# Nanobody mutations at the interface with an ACT domain-containing protein

The target was an ACT domain-containing protein from Candidatus Bipolaricaulota.

Target sequence: MKEFSFILGNNPGALAEISEALGAEHVNLEAVAGVTVLDEGVIAIVTDNPDKTRKVLRAKEVEFEEREALVMAMPHQPGQLASILGRLADEGINVLSCYCTVEKNQIVFTVDKVDRAKAIFRIP

Starting nanobody (VHH), numbered sequentially along the chain: EVQLVESGGGVVQPGGSLRLSCAASGFSLSYYNMYWYRQAAGIERELIASISSRGSTNYVKSVKGRFTISRDNSENTMYLQMNSLRAEDTGLYYCAKRRPVPLLLIDLDSEEYFYWGQGTLVTVSS

Co-folded model of the target and the binder:
Amino acid sequence: MKEFSFILGNNPGALAEISEALGAEHVNLEAVAGVTVLDEGVIAIVTDNPDKTRKVLRAKEVEFEEREALVMAMPHQPGQLASILGRLADEGINVLSCYCTVEKNQIVFTVDKVDRAKAIFRIP
Amino acid sequence: EVQLVESGGGVVQPGGSLRLSCAASGFSLSYYNMYWYRQAAGIERELIASISSRGSTNYVKSVKGRFTISRDNSENTMYLQMNSLRAEDTGLYYCAKRRPVPLLLIDLDSEEYFYWGQGTLVTVSS
């Protein structure tokens, strides 16, 4: 799956506009994370349609980067996140982003060593 | 492709005025906070002014009251009006925009996480 990351300035309506445009194209948000750092909105999304997501962001002239996202089932039990993160740390793999999905007990990772992370967790 | 092109620099006497422009392409200015930096000889670039996507402004103490940052989203251009110029304002002036970054970024203020223009030279001398 693909993570799309972008920055939005201090504009309370900007993310809503992008979300509305994605919805008009029937693109589902599988995951979203956003934080404000130094008066910048730092946003990451995972969708069910990367090609349409790209098209929407380009049409709005929003600059973005894409990363391969590892979307994994995470059982709703204590210690599961620590186990996953511990295995990545043991292999010297840096986590670039980490957030939950909208619907199911799933977690999104983006990492610096994607192929190694896939091998560790047996992701095709 | 993201590009930033500064213009309007020149030589002025102390107390004079200049207006700098930053023409942006490859993105819509309306979504972004924008920044002016300056660099005196032998010194790292320093932030001097910022303007949010909604037009809210901030200035460092040394320029507050003398410089005015503004934006024109319809022209995709940012401006810096510089009044009451002093010798210490001499330097290369850059406009800047932040790059997309991962959520767990350690240092958002590192120069590698911005796009920069080529700079426009301002010289304040008699």

All structures and binding outcomes described here were computed, not measured.

## CDR3 and the target's strands

The first candidate changed binder Lys97 to Tyr and Val101 to Gln and, compared with the starting design, gave looser predicted binding. Lys97 had formed a salt bridge with target Glu63, whereas tyrosine offered only a hydrogen bond. Position 101 merely grazed the target with either side chain. Elsewhere, a few packing contacts appeared, but binder Asn33 lost its hydrogen bond to target Glu40. Losing the charge pair may have mattered, although neither mutation was tested alone. The starting sequence remained the working design.

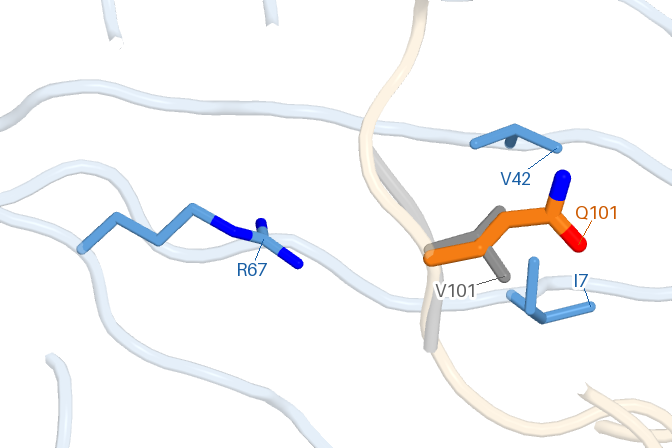
Binder Val101 to Gln is shown near target Ile7, Val42 and Arg67, with the old side chain gray, the new one orange and target residues blue. Dashes in these pictures mark polar contacts in a single prediction; only those that persist from model to model count as bonds in the text.

Binder Pro102 to Val and Leu103 to Gln were evaluated together, and this candidate was predicted to bind more weakly than the working design. Leu103 had rested against target Val42, Ala44, Ser97 and Tyr99 and made a backbone hydrogen bond with Leu96; glutamine only packed against Leu96. Position 102 shifted its packing from target Arg67 and Leu96 to Ser5 and Val42. A polar amide plausibly suited the largely hydrophobic patch poorly, but losing proline's rigidity could also have contributed. Neither mutation was kept.

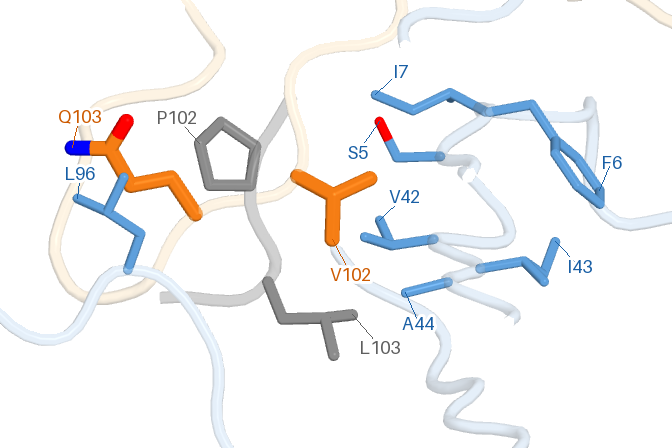
Binder Pro102 to Val and Leu103 to Gln are shown with target residues including Ser5, Val42, Ala44 and Leu96.

## CDR2, CDR1 and the target's loops

With the working design as the baseline, binder Arg54 to Leu left predicted affinity about level. Arginine had lain against target Asn10, Asn11 and Pro12, and leucine still touched both asparagines. The arginine had no salt bridge to the target, which may explain why its charge was dispensable. The working design stayed as it was.

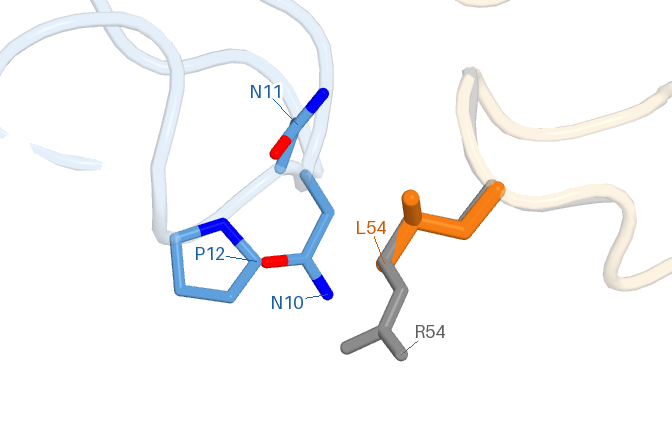
Binder Arg54 to Leu is shown beside target Asn10, Asn11 and Pro12.

The candidate with binder Ser28 to Lys was dropped, as it was predicted to bind worse. In CDR1, Ser28 had shared a backbone hydrogen bond with target Glu61, and lysine only packed against that residue, forming no salt bridge. Binder Arg99 gained a salt bridge with target Glu65, but some packing on target Gly9 and Asn11 disappeared. Placing a positive charge near an acid apparently did not make up for the lost backbone pairing.

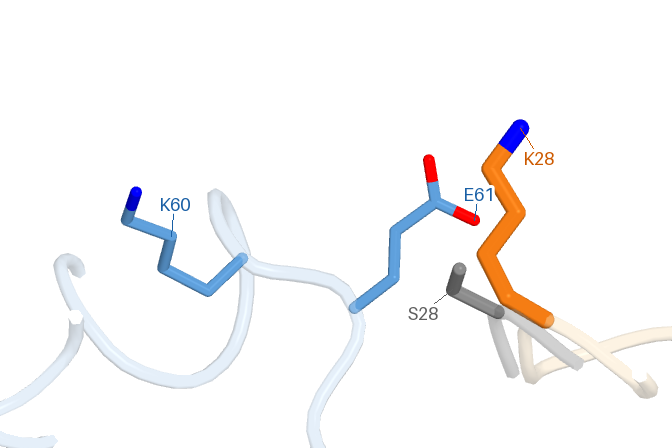
Binder Ser28 to Lys is shown beside target Lys60 and Glu61.

## Contacts around target Phe64 and Glu40

Binder Pro100 to Phe, compared with the working design, produced far looser predicted binding and was discarded. This CDR3 proline had sat against target Glu63, Phe64 and Glu65. The mutant could not be placed reliably on the target, so its contacts were unknown. A large aromatic ring may not have fitted there, or the loop may have needed proline's restricted backbone.

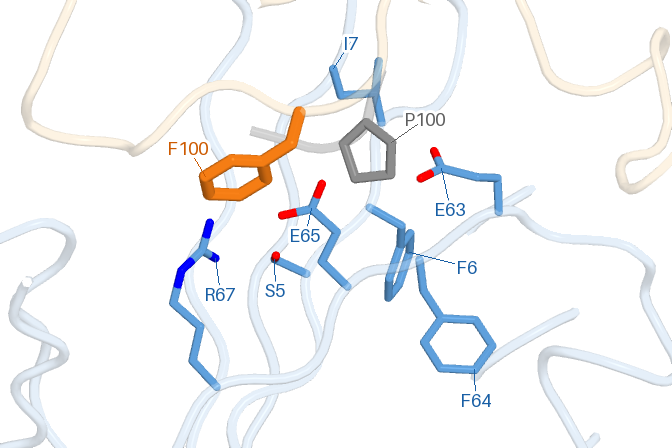
Binder Pro100 to Phe is shown with target residues including Phe6, Glu63, Phe64 and Glu65.

Binder Asn33 to Gln was evaluated next and was predicted to bind much more weakly than the working design. From CDR1, Asn33 had packed against target Gly9 and Glu40 and hydrogen-bonded to Glu40 and to the backbones of Asn10 and Asp39. The glutamine candidate yielded no trustworthy complex and was not kept. Because both side chains end in an amide, the result suggested that one extra methylene was enough to misalign this network.

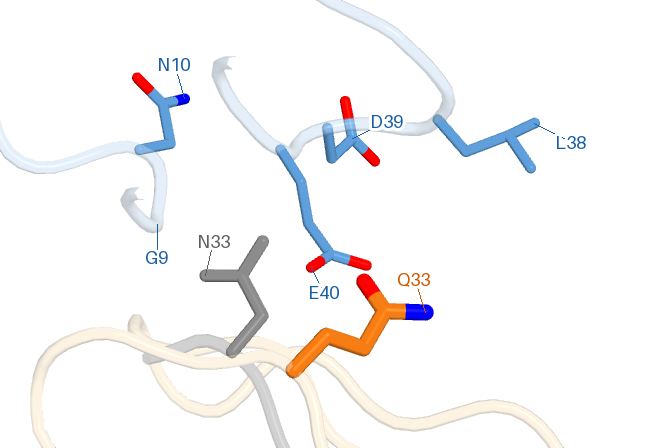
Binder Asn33 to Gln is shown among target Gly9, Asn10, Leu38, Asp39 and Glu40.

Relative to the working design, binder Arg54 to Leu combined with Pro100 to Glu sharply lowered predicted affinity. No dependable binding arrangement emerged, and the pair was set aside. Leu54 alone had been roughly neutral, which pointed to Glu100 as the likely cause. It removed the proline ring and introduced a negative charge where that ring had met target Glu63 and Glu65.

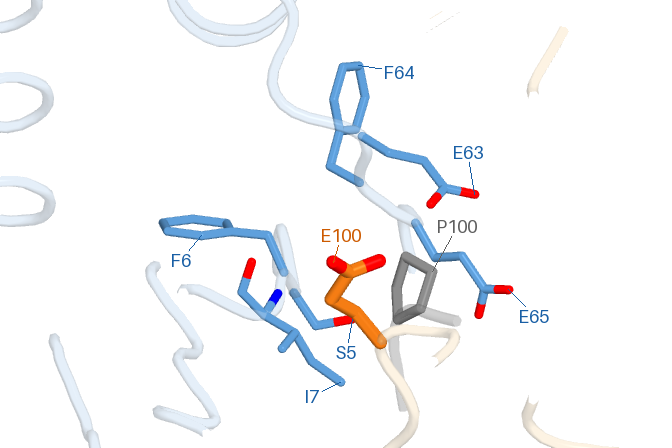
Binder Pro100 to Glu is shown near target Phe6, Glu63, Phe64 and Glu65, with the variant laid onto the earlier design's pose.

## CDR2 and the middle of CDR3

The candidate with binder Arg54 to Ser and Leu104 to Phe showed no clear gain or loss in predicted binding and was not adopted. Ser54 exchanged the arginine's packing for a hydrogen bond to the backbone of target Asn10. Phe104 preserved the leucine's contacts with target Val95, Leu96 and Ser97, including the backbone hydrogen bond to Leu96, and also reached Cys98. Either hydrophobic side chain seemed adequate with that backbone pairing intact.

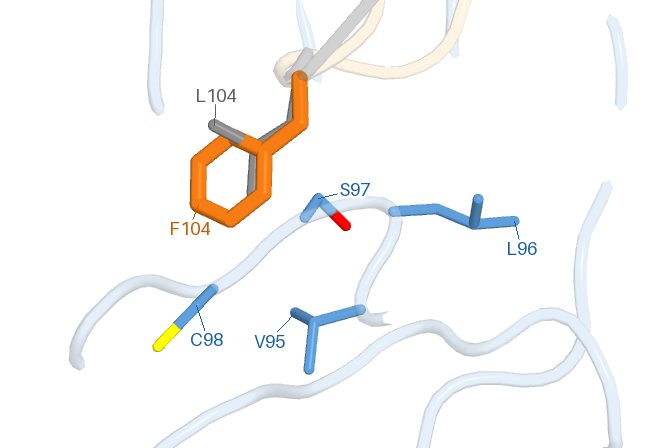
Binder Leu104 to Phe is shown against target Val95, Leu96, Ser97 and Cys98.

Binder Arg54 to Gln with Asp109 to Ile produced predicted binding roughly equivalent to that of the working design. Gln54 confined its contacts to target Asn11, to which it hydrogen-bonded. Ile109 packed against target Leu38, which the aspartate had scarcely reached, and binder Ile106 came to rest on target Val37 and Val42. The added nonpolar contact brought no evident net benefit, and neither mutation was carried forward.

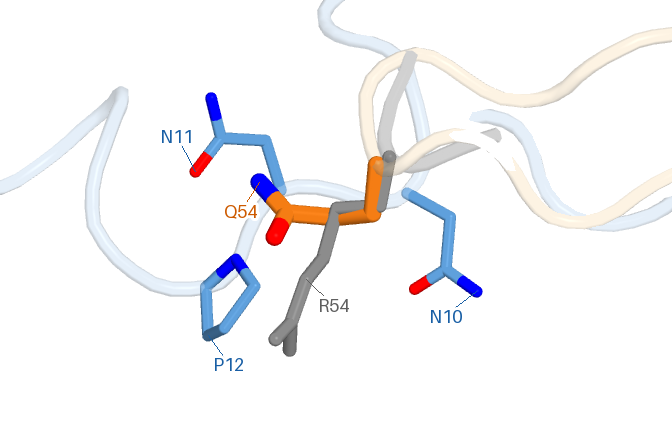
Binder Arg54 to Gln is shown beside target Asn10, Asn11 and Pro12.

When binder Leu108 to Phe was evaluated, the candidate was predicted to bind more strongly than the working design. Leucine had touched target Val37 and Leu38. Phenylalanine kept both contacts and extended to Ile7, Glu40 and Val42, so its broad ring probably covered this mostly nonpolar surface more fully. This candidate became the working design.

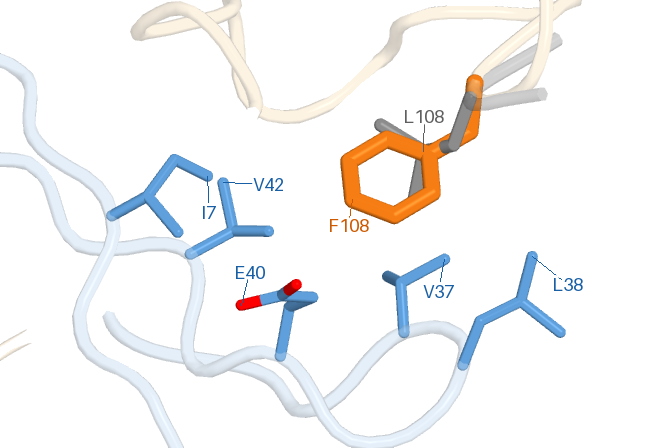
Binder Leu108 to Phe is shown with target Ile7, Val37, Leu38, Glu40 and Val42.

## Contacts around target Glu17 and Glu63

Against that new baseline, binder Ser30 to Arg with Leu105 to Val raised predicted affinity, and both were carried forward. Ser30 in CDR1 had only brushed target Asn11, while arginine formed a salt bridge with Glu17 on a target helix, despite lying near the like charge of target Lys60. Position 105 had no persistent target contact before or after. The salt bridge offered a plausible explanation, but the effects of the two mutations were not separated.

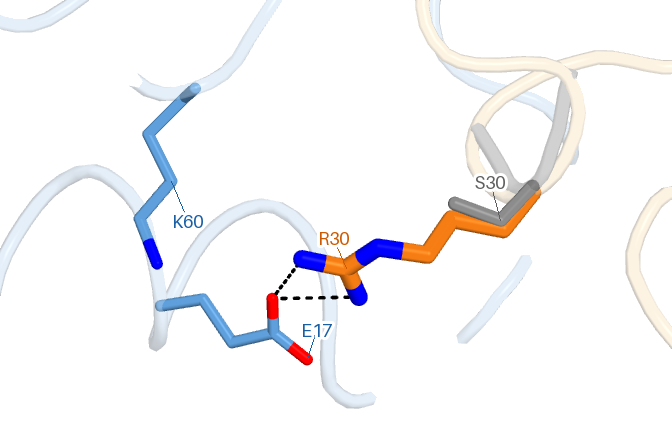
Binder Ser30 to Arg is shown with target Glu17 and Lys60.

The candidate with binder Tyr115 to Lys was predicted to bind better and became the working design. Near the end of CDR3, Tyr115 had packed against target Glu63 and hydrogen-bonded to it, whereas lysine made no lasting contact with the target. The contacts therefore did not explain the gain. Longer-range attraction to this acidic part of the target was one possibility.

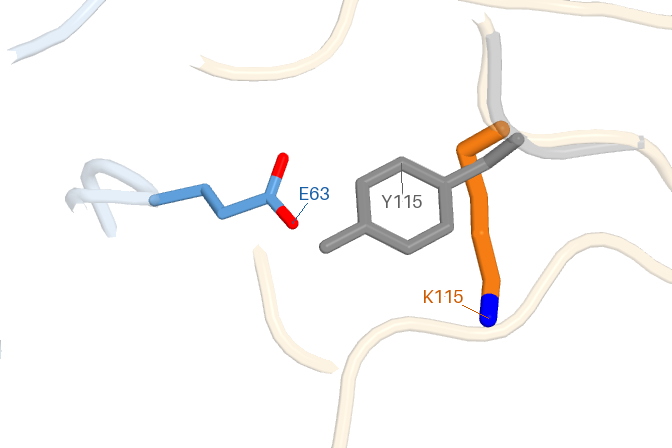
Binder Tyr115 to Lys is shown near target Glu63.

## CDR3 packing and the CDR1 edge

Binder Leu103 to Asp, compared with the working design, gave far looser predicted binding and was rejected. Aspartate formed a salt bridge with target Arg67 but gave up the packing on Val42, Ala44, Ser97 and Tyr99 and the backbone hydrogen bond with Leu96. Nearby, binder Arg99, Pro100 and Val101 lost their contacts with target Glu65, Phe6 and Val42, respectively. Together with the earlier glutamine candidate, this suggested that a hydrophobic residue at position 103 anchored the surrounding loop.

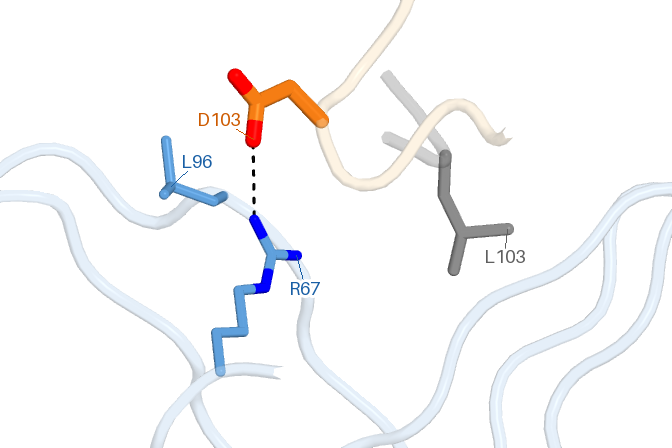
Binder Leu103 to Asp is shown with target Arg67 and Leu96, with the old binder laid onto the new pose.

The reversal of binder Phe108 to Leu was then evaluated and was predicted to bind about as strongly as the working design. Leucine retained contact with target Val37, Leu38 and Glu40 but not Ile7 or Val42. The ring's earlier advantage thus seemed to depend on the rest of the sequence, for reasons the contacts did not reveal. The working design kept Phe108.

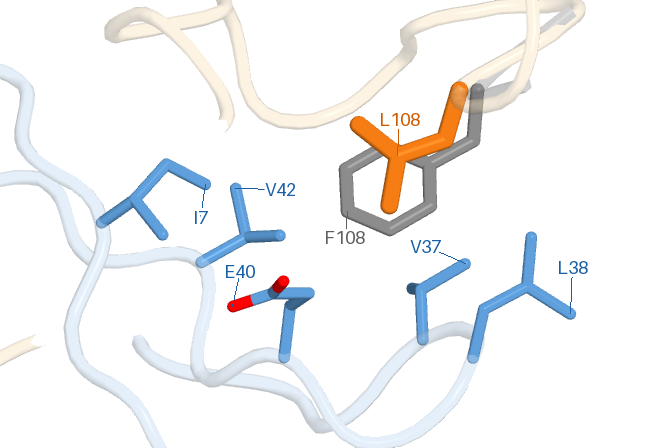
Binder Phe108 to Leu is shown with target Ile7, Val37, Leu38, Glu40 and Val42.

With the working design as the baseline, binder Arg30 to Phe and Pro100 to Asn greatly lowered predicted affinity, and neither was kept. Phe30 lost the salt bridge and only skimmed target Asn11 and Glu17. Asn100 still met target Phe6 and Glu65 but no longer Glu63 or Phe64, while binder Pro102 and Phe108 lost contact with target Arg67 and Ile7, respectively. Either mutation could have contributed, although the result matched those of the other Pro100 replacements.

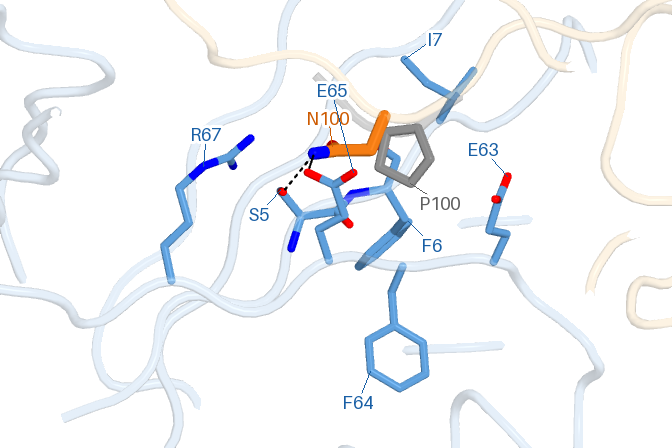
Binder Pro100 to Asn is shown with target residues including Phe6, Glu63, Phe64 and Glu65.

## The whole interface

The best design overall carried Ser30 to Arg, Leu105 to Val, Leu108 to Phe and Tyr115 to Lys. It was predicted to bind far better than the starting nanobody, and its interface was modelled with confidence.

Final sequence: EVQLVESGGGVVQPGGSLRLSCAASGFSLRYYNMYWYRQAAGIERELIASISSRGSTNYVKSVKGRFTISRDNSENTMYLQMNSLRAEDTGLYYCAKRRPVPLLVIDFDSEEYFKWGQGTLVTVSS

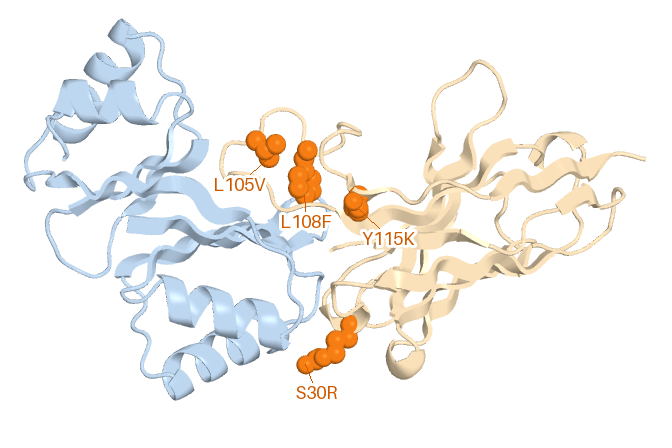
The whole final complex is shown with the target pale blue, the binder pale orange and the side chains that differ from the start as orange spheres.

The predictions favored a binder built around Asn33, Pro100 and Leu103. These supplied a short amide for the hydrogen bonds at target Asn10, Asp39 and Glu40, a compact, rigid ring against target Glu63 through Glu65, and a hydrophobic side chain for target Val42, Ala44 and Tyr99. Backbone hydrogen bonds supported them, linking binder Ser28 to target Glu61, binder Tyr31 to target Gly9, and binder Leu103 and Leu104 to target Leu96.

Around this core, the favored design met the target's acids with positive charge. Binder Arg30, Lys97, Arg98 and Arg99 paired with target Glu17, Glu63, Glu40 and Glu65, respectively, and lysine was preferred to tyrosine at binder position 115 even without a stable partner. Binder positions 104 and 108 accommodated leucine or phenylalanine, with the ring helping at 108 in one background, and position 54 appeared tolerant of varied side chains.

The predictions argued against replacing binder Pro100, lengthening Asn33 or making Leu103 polar or charged. They also disfavored adding a charge at the expense of backbone pairing or hydrophobic packing, even beside an oppositely charged target residue.